# A helical minibinder against bacterial RidA

A lone tyrosine was the only aromatic residue at this site on the bacterial enamine deaminase RidA. It sat at one end of a small nonpolar patch, on a helical surface bordered by acidic loops.

Target sequence: MPRQHINPDTLMKMSSYSQVVVASGSRTVYVAGQGAFDSEMRLIGAGDYYAQTVKALQNLATALEAAGAQLSDVVSSVMYVKDLNPAVLEQFSRAVSEALDGKPFPPNASTMVGVQALGFPDMLVEISAVAVID

Starting minibinder, 64 residues: MTTTEKYQKAILDLGAIIKLLRALARETEDEEAAKAYLKLRDRVKNINVDVHRRKHKYEKAQAQ

Structure prediction before any mutation:
């Protein structure tokens, strides 16, 4: 496998992400931030961080699919969460752990950050990613 | 089956339908049919999100 996950013993460890991902492949896929919108621009899961995160991850998978990639090909991701706090983090993290038919979004070199607002009304989460494929 | 197990099974079965609709869209030479299959898949994805949401609410209520 061209992809290697490295979690040095001298850095903190959590099963939800990798400290380092080394990837080798002929194509790099850049995916724009995904929110919880369907193909008709309707927001799915208004007011619900859990539901919006599940939908955003499904949309990320759909975007990757268009490039011949899948979520397990993601090497790096950024997760933007409106008004991040412990209660919000619990909902977001629960969704990340089970969004793929009960399975987690595969660990990658990810960053999660709280923001004051996102680009659309009522948008609570946005997820962008980079994948590497052959 | 427990209630949580029923929710999880519904999520998996909806996931299987989503995969089949994509396969149907990829395999057909009829462009209008392919578009129809993908629209159906999108609707089923929304139902899948709703089942995820209901399972989560149920599990939170059980923890209280």
């Amino acid at each position: 496998m061209p992809r290697q996950h490295i979690n040095p013993d001298t850095l903190m460890k959590m099963s939800s992400y990798s400290q380092v991902v080394v990837a080798s492949g002929s194509r790099t896929v850049y995916v724009a931030g995904q929110g919880a919108f369907d193909s008709e621009m309707r927001l799915i899961g208004a007011g619900d961080y859990y539901a919006q995160t599940v939908k955003a991850l499904q949309n990320l998978a759909t975007a990757l699919e268009a490039a011949g990639a899948q979520l397990s090909d993601v090497v790096s991701s950024v997760m933007y969460v409106k008004d991040l706090n412990p209660a919000v983090l619990e909902q977001f993290s629960r969704a990340v752990s089970e969004a793929l038919d009960g399975k987690p979004f595969p660990p990658n070199a990810s960053t999660m950050v709280g923001v004051q607002a996102l680009g659309f009304p009522d948008m609570l989460v946005e997820i962008s990613a980079v994948a590497v494929i052959d | 089956m427990t209630t949580t197990e029923k929710y999880q099974k519904a999520i998996l079965d909806l996931g299987a339908i989503i995969k089949l609709l994509r396969a149907l869209a990829r395999e057909t030479e009829d462009e209008e049919a392919a578009k129809a299959y993908l629209k159906l898949r999108d609707r089923v994805k929304n139902i899948n999100v709703d089942v995820h949401r209901r399972k989560h609410k149920y599990e939170k209520a059980q923890a209280q």

All structures and effects on binding described here were computed, and none was measured.

The binder's second helix made most of the starting interface. Its V49, H52 and H56 lay along the patch formed by target Y50, A51, V54 and A99, while its D42 met the target loop carrying D38 and S39. The first helix reached target D101 and E65. A script chose the edits, and each mutant was built on the running best and compared with it.

## The nonpolar patch and the target's D101 loop

H52Y, in the binder's second helix, was predicted to strengthen binding and became the running best. Histidine had rested against target Y50, V54 and A99. Tyrosine kept those contacts and added hydrogen bonds to the backbone of target E98, A99 and D101. Its longer reach and terminal hydroxyl may have suited this spot better than the histidine ring did.

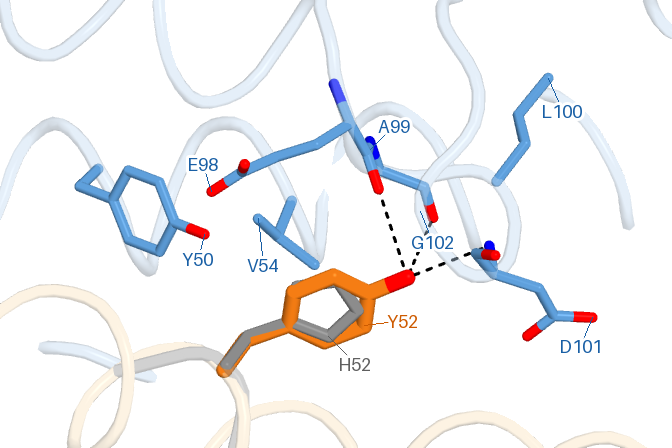
Binder edit H52Y, with the old side chain in gray, the new one in orange and target residues, including Y50, V54, A99 and D101, in blue. These views use one predicted model apiece and draw its polar contacts as dashes; some don't hold up in repeat predictions, and the text doesn't count them.

I11E, in the first helix, ranked far lower and was dropped. Isoleucine had packed against target D101, whereas the mutant could not be placed reliably on the target. Bringing a carboxylate up to an aspartate plausibly replaced a useful contact with repulsion.

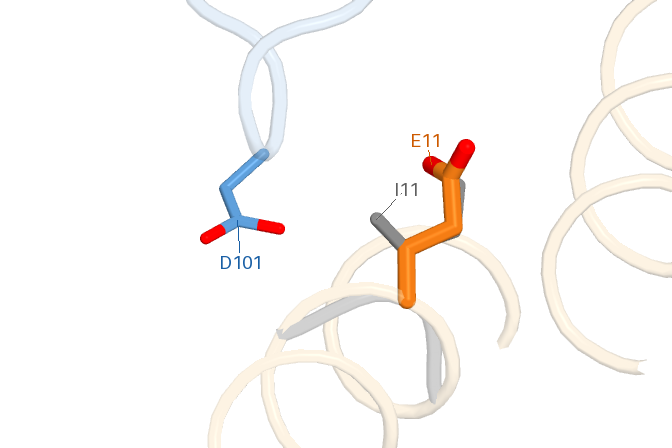
Binder edit I11E, overlaid on the earlier design's pose beside target D101.

With L12Y/E59W, one edit in each helix, predicted affinity fell sharply, and neither edit was kept. Binder L12 had touched target D101, and binder E59 had formed a salt bridge with target R94 near the like charge of E98. No dependable binding arrangement emerged for the mutant. Either bulky ring might have been hard to accommodate, but their effects could not be separated.

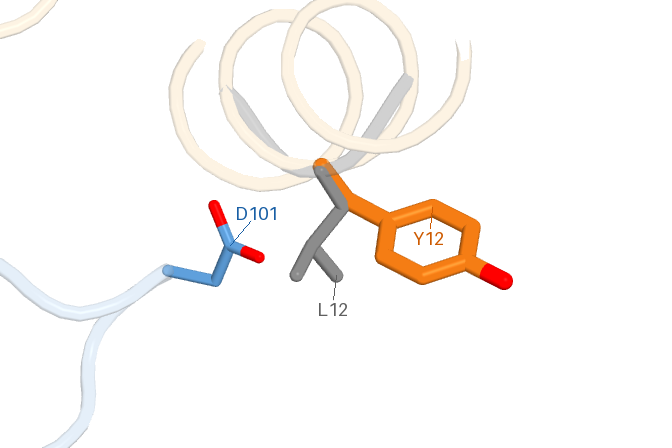
Binder edit L12Y, superimposed on the earlier design's pose with target D101.

## The loops on either side of the patch

D42E, in the second helix, made the modelled interaction stronger and was carried forward. Aspartate had hydrogen-bonded to the side chain and backbone of target S39 and formed a salt bridge with target K55. Glutamate kept the S39 bonds and added packing against target D38 and S39, though it remained near the negative charge of D38. The salt bridge disappeared, as did a hydrogen bond from binder N46 to target D38, while binder Y52 gained one to the backbone of target G102. The extra methylene may have let the side chain fit more closely against the loop.

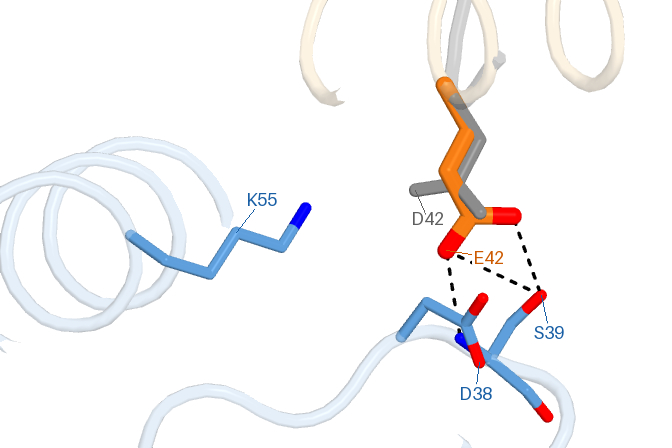
Binder edit D42E with target D38, S39 and K55.

Y52A left predicted affinity about where it was, so tyrosine stayed. Alanine gave up the ring's packing and its hydrogen bonds to the target backbone, and only grazed target Y50. Elsewhere, binder Q8 and N48 gained hydrogen bonds to target D101, the backbone of binder K45 bonded to target Q58, and binder L12 lost contact with D101. The new bonds may have compensated. In any case, the tyrosine's extensive contacts were dispensable in this background.

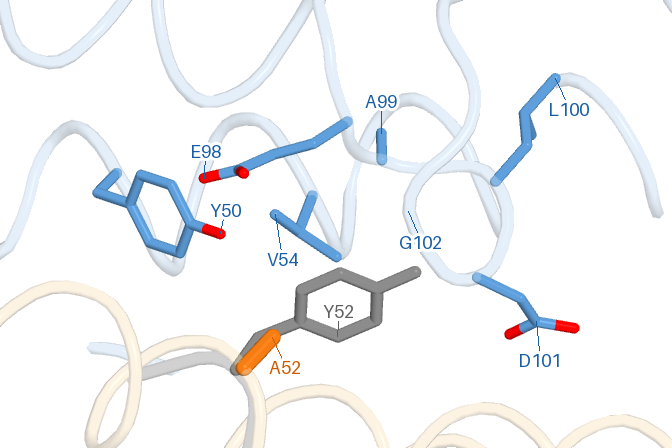
Binder edit Y52A with target Y50, V54 and the stretch from E98 to G102.

## The target helix bearing Q58 and E65

R22K, in the first helix, ranked about level with the running best and was not adopted. Lysine reproduced both the packing and the salt bridge that arginine had made with target E65, suggesting that either long, positive side chain could serve.

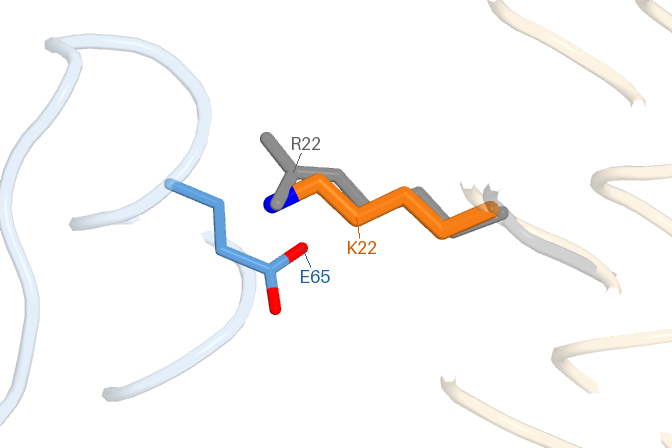
Binder edit R22K beside target E65.

K45M/Y52Q, both in the second helix, raised predicted affinity, and this mutant became the running best. Binder K45 had hydrogen-bonded to target T62. Methionine instead lay against target Q58 and bonded to it through the backbone. At binder position 52, glutamine retained only the packing and backbone hydrogen bond with target A99.

Binder Q8 and N48 gained hydrogen bonds to target D101, and binder V49 shifted from target I44 to V54. Binder L12 left D101, and the binder's K55 lost its salt bridge with target E98. Several of these shifts had also accompanied Y52A, so they may have followed from removing the ring. Methionine's flexible, nonpolar chain and glutamine's slim, polar one both looked suitable, but neither edit could be credited alone.

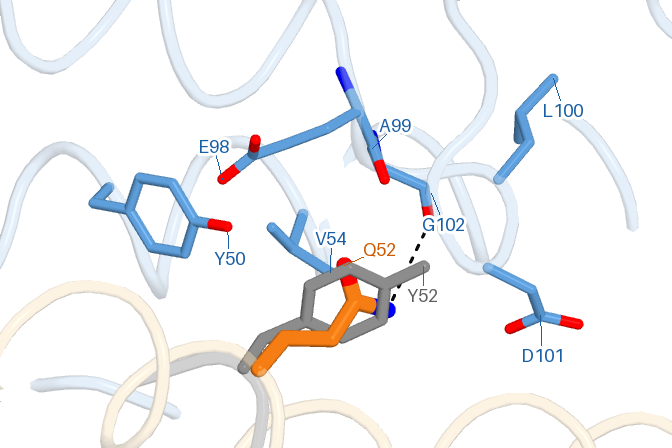
Binder edit Y52Q among target residues including Y50, V54, A99 and D101.

N48Q, in the second helix, made no appreciable difference to the modelled interaction, and asparagine was retained. The longer amide still hydrogen-bonded to target Q58 and D101, which probably explained the tolerance. Nearby packing was reshuffled: binder E42 picked up target D38, binder V49 traded target V54 for I44, and binder Q52 no longer packed against target A99.

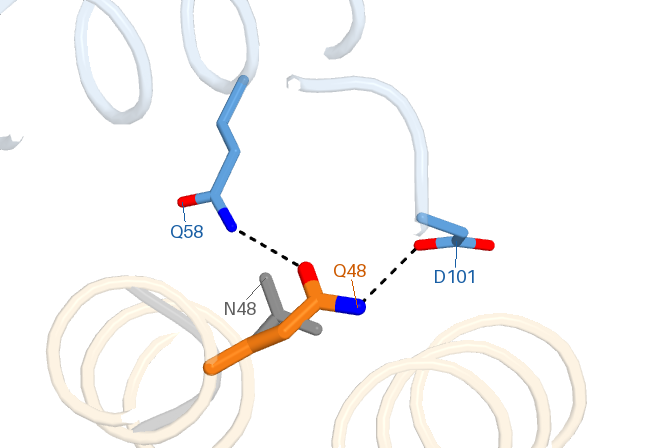
Binder edit N48Q with target Q58 and D101.

R22H was predicted to weaken binding and was set aside. Histidine still touched target E65 but lacked arginine's salt bridge. Taken with the neutral lysine edit, this pointed to a need for positive charge, which the shorter and mostly uncharged histidine would supply poorly.

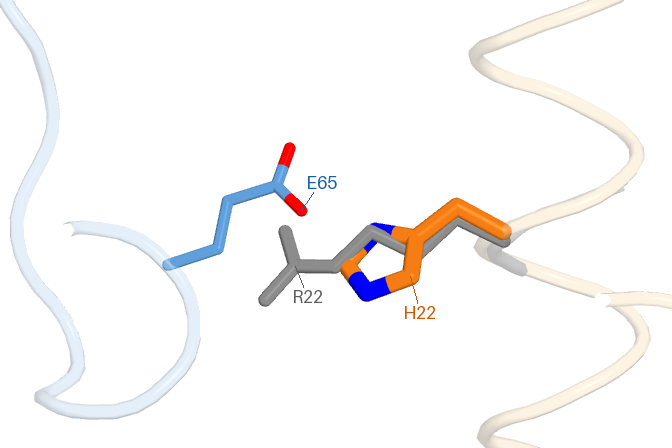
Binder edit R22H next to target E65.

## The target's S39 loop and the surface around Y50 and R94

E42N/R53V, both in the second helix, ranked lower, leaving the running best unchanged. Asparagine kept the hydrogen bonds to target S39 and replaced the charge conflict with target D38 by a hydrogen bond and packing. Binder N46 also bonded to D38. Valine touched target Y50 and A51, where arginine had touched D48 and A51.

However, binder K39 lost a salt bridge with target E40, binder N48 its bond to target Q58, and binder V49 its contact with target A51. Those losses, or the removal of a positive charge near target D48, may have outweighed the gains. The cost could not be assigned to either edit.

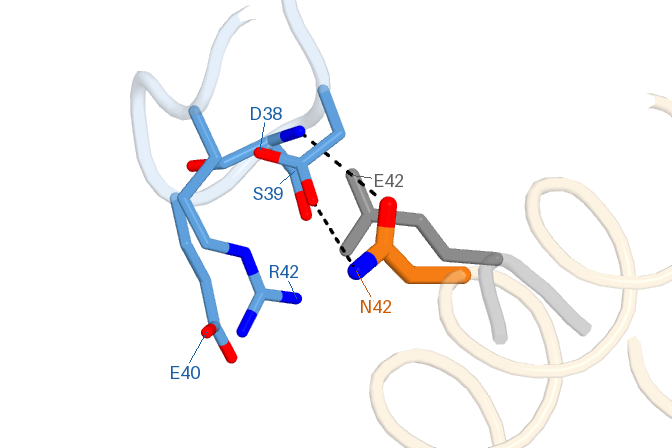
Binder edit E42N with target D38, S39, E40 and R42.

After E59G, late in the second helix, predicted affinity was essentially unchanged, and the edit was not kept. Glycine made no lasting contact with the target, so both the salt bridge to target R94 and the like-charge approach to target E98 were gone. The attraction and repulsion may have roughly cancelled, or both may have been weak at this edge.

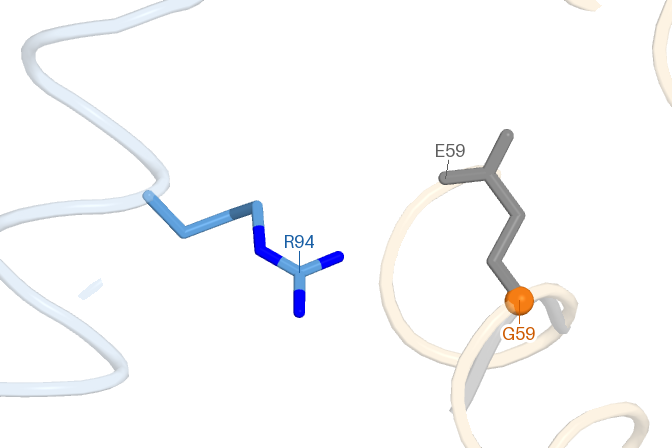
Binder edit E59G beside target R94.

The modelled interaction became much weaker with V49I/H56Y, and both second-helix edits were discarded. Isoleucine kept valine's contacts with target A51, V54 and K55 and added Q58. Tyrosine kept histidine's contacts with target Y50 and R94, reached E90 and Q91, and hydrogen-bonded to E90. Binder R53 moved from target A51 to Y50. These broader contacts did not explain the decline, and neither edit was tested alone.

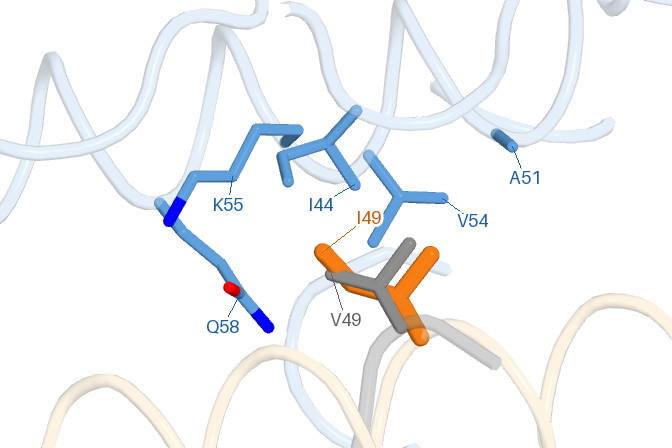
Binder edit V49I with target I44, A51, V54, K55 and Q58.

I11F/E42S, spanning both helices, was predicted to weaken binding greatly and went no further. Binder I11 had packed against target D101 and binder E42 had bonded to target S39, but the mutant had no trustworthy placement. Phenylalanine could have been too bulky, serine too short, or both.

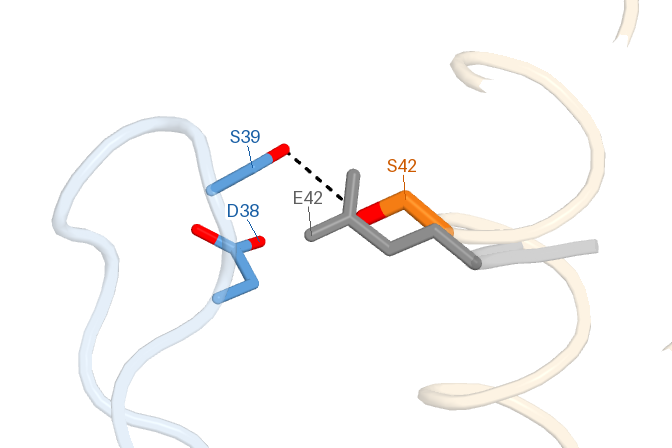
Binder edit E42S, laid onto the earlier design's pose with target D38 and S39.

E42Y lowered predicted affinity steeply, so glutamate remained. Tyrosine packed against target D38 and S39 and hydrogen-bonded to D38 and the S39 backbone, but lost the bond to the S39 side chain. Binder V49 gained contact with target Q58, while the salt bridge from binder K39 to target E40 disappeared, as it had with E42N/R53V. The ring may have disturbed the fit along this loop, even though it removed a like-charge pairing.

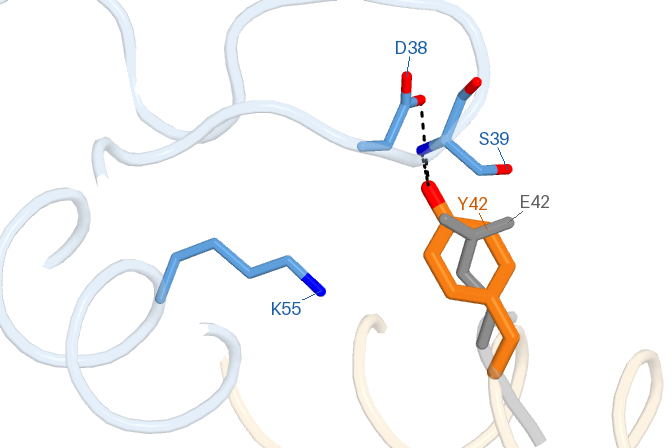
Binder edit E42Y with target D38, S39 and K55.

## The periphery and the second helix's contact face

A16G, in the first helix, ranked about the same and was not carried forward. Neither residue made steady contact with the target. Glycine generally favors a helix less than alanine does, but no clear cost appeared here.

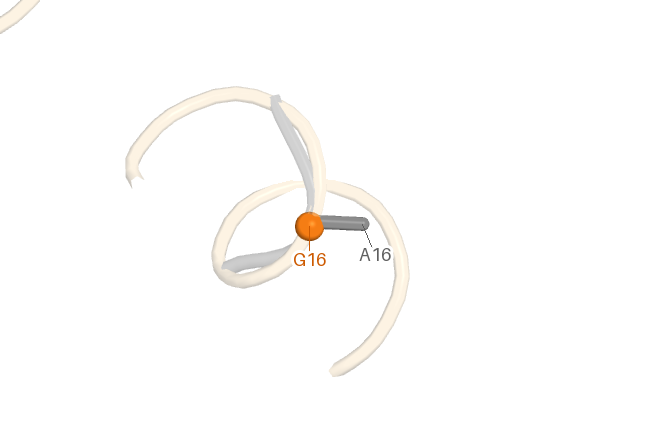
Binder edit A16G, with no target residue near enough to be drawn.

E59N neither strengthened nor weakened the modelled interaction noticeably, and the running best stood. Asparagine lost the salt bridge to target R94 and the proximity to target E98 without finding another partner. This agreed with the glycine result that binder position 59 contributed little on balance.

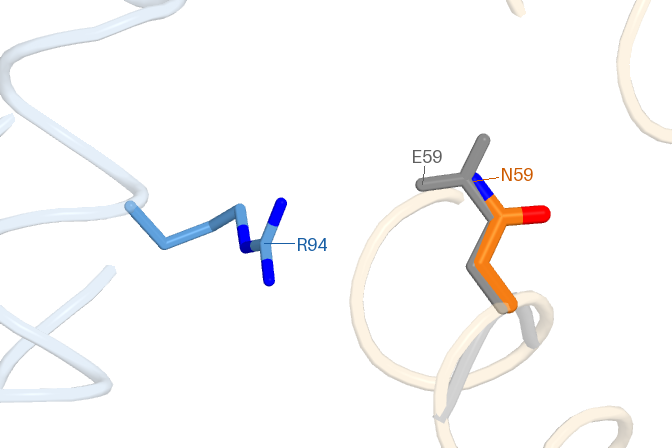
Binder edit E59N next to target R94.

N46W/H56W, both in the second helix, ranked far below the running best and was dropped. Binder N46 had packed against target I44 and hydrogen-bonded to target K55, while binder H56 had lain against target Y50 and R94. The mutant's position on the target was too uncertain to read contacts from. Crowding by either tryptophan was a plausible cause.

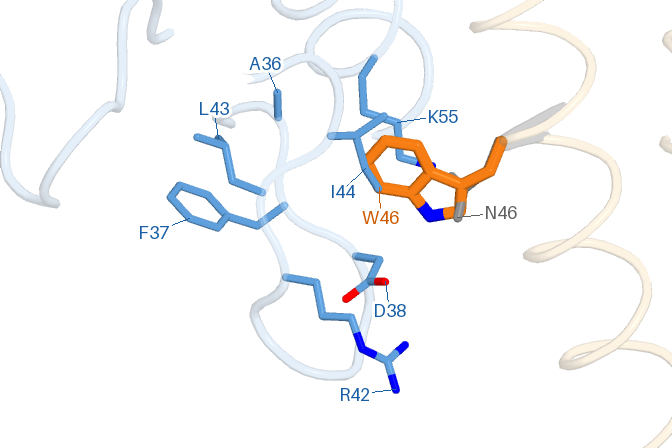
Binder edit N46W, overlaid on the earlier design's pose among target residues including D38, I44 and K55.

H56E caused a large fall in predicted affinity, and histidine was kept. The ring had packed against target Y50 and R94, whereas the glutamate mutant yielded no reliable complex. Although an acid might have been expected to pair with R94, losing the ring and adding negative charge near target E98 may have mattered more.

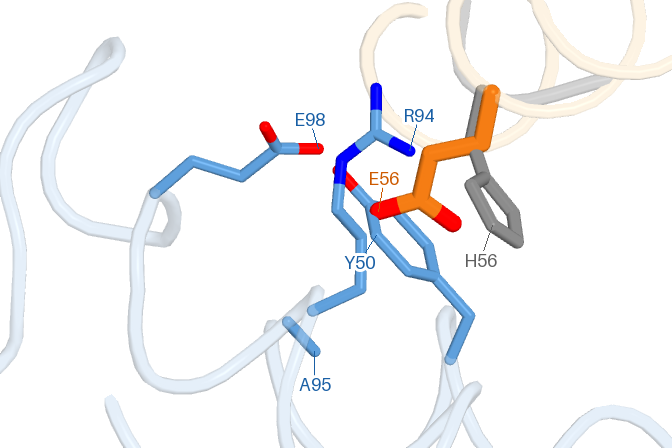
Binder edit H56E, superimposed on the earlier design's pose with target Y50, R94, A95 and E98.

## The interface as a whole

The best design overall was D42E/K45M/H52Q relative to the start, with position 52 having passed through tyrosine. It ranked far higher than the starting design, and its interface was predicted with confidence.

Final sequence: MTTTEKYQKAILDLGAIIKLLRALARETEDEEAAKAYLKLRERVMNINVDVQRRKHKYEKAQAQ

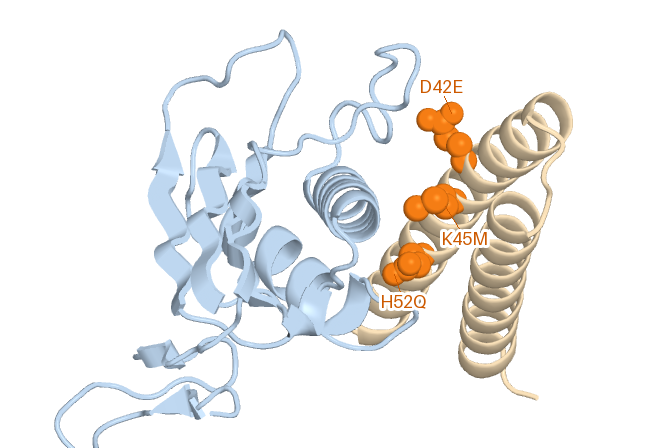
The final complex, with the target in pale blue, the binder in pale orange and the side chains that differ from the start as orange spheres.

The predictions favored a second helix carrying moderately sized side chains across the target's nonpolar patch. Binder V49 covered target A51, V54 and K55, binder N46 met target I44 and K55, and binder H56 lay against target Y50 and R94. Methionine at binder position 45, against target Q58, was favored together with glutamine at 52, against target A99, although position 52 accepted very different sizes. Either asparagine or glutamine at binder position 48 could link target Q58 and D101.

Around that center, the predictions favored glutamate at binder position 42 for the target's S39 loop, isoleucine at 11 against target D101, and arginine or lysine at 22 for target E65. Binder Q8, K39 and R41 made polar contacts with target D101, E40 and E65, respectively, but were never edited. Binder positions 16 and 59 tolerated the small residues tried.

The clearest things to avoid, judging from single edits, were glutamate at binder position 11 or 56, tyrosine at 42 and histidine at 22. Paired edits that added bulk at 12 and 59, 49 and 56, or 46 and 56 were also strongly disfavored, as was I11F/E42S, though individual blame remained uncertain. Overall, the predictions favored keeping the central side chains modest in size and a positive charge facing target E65.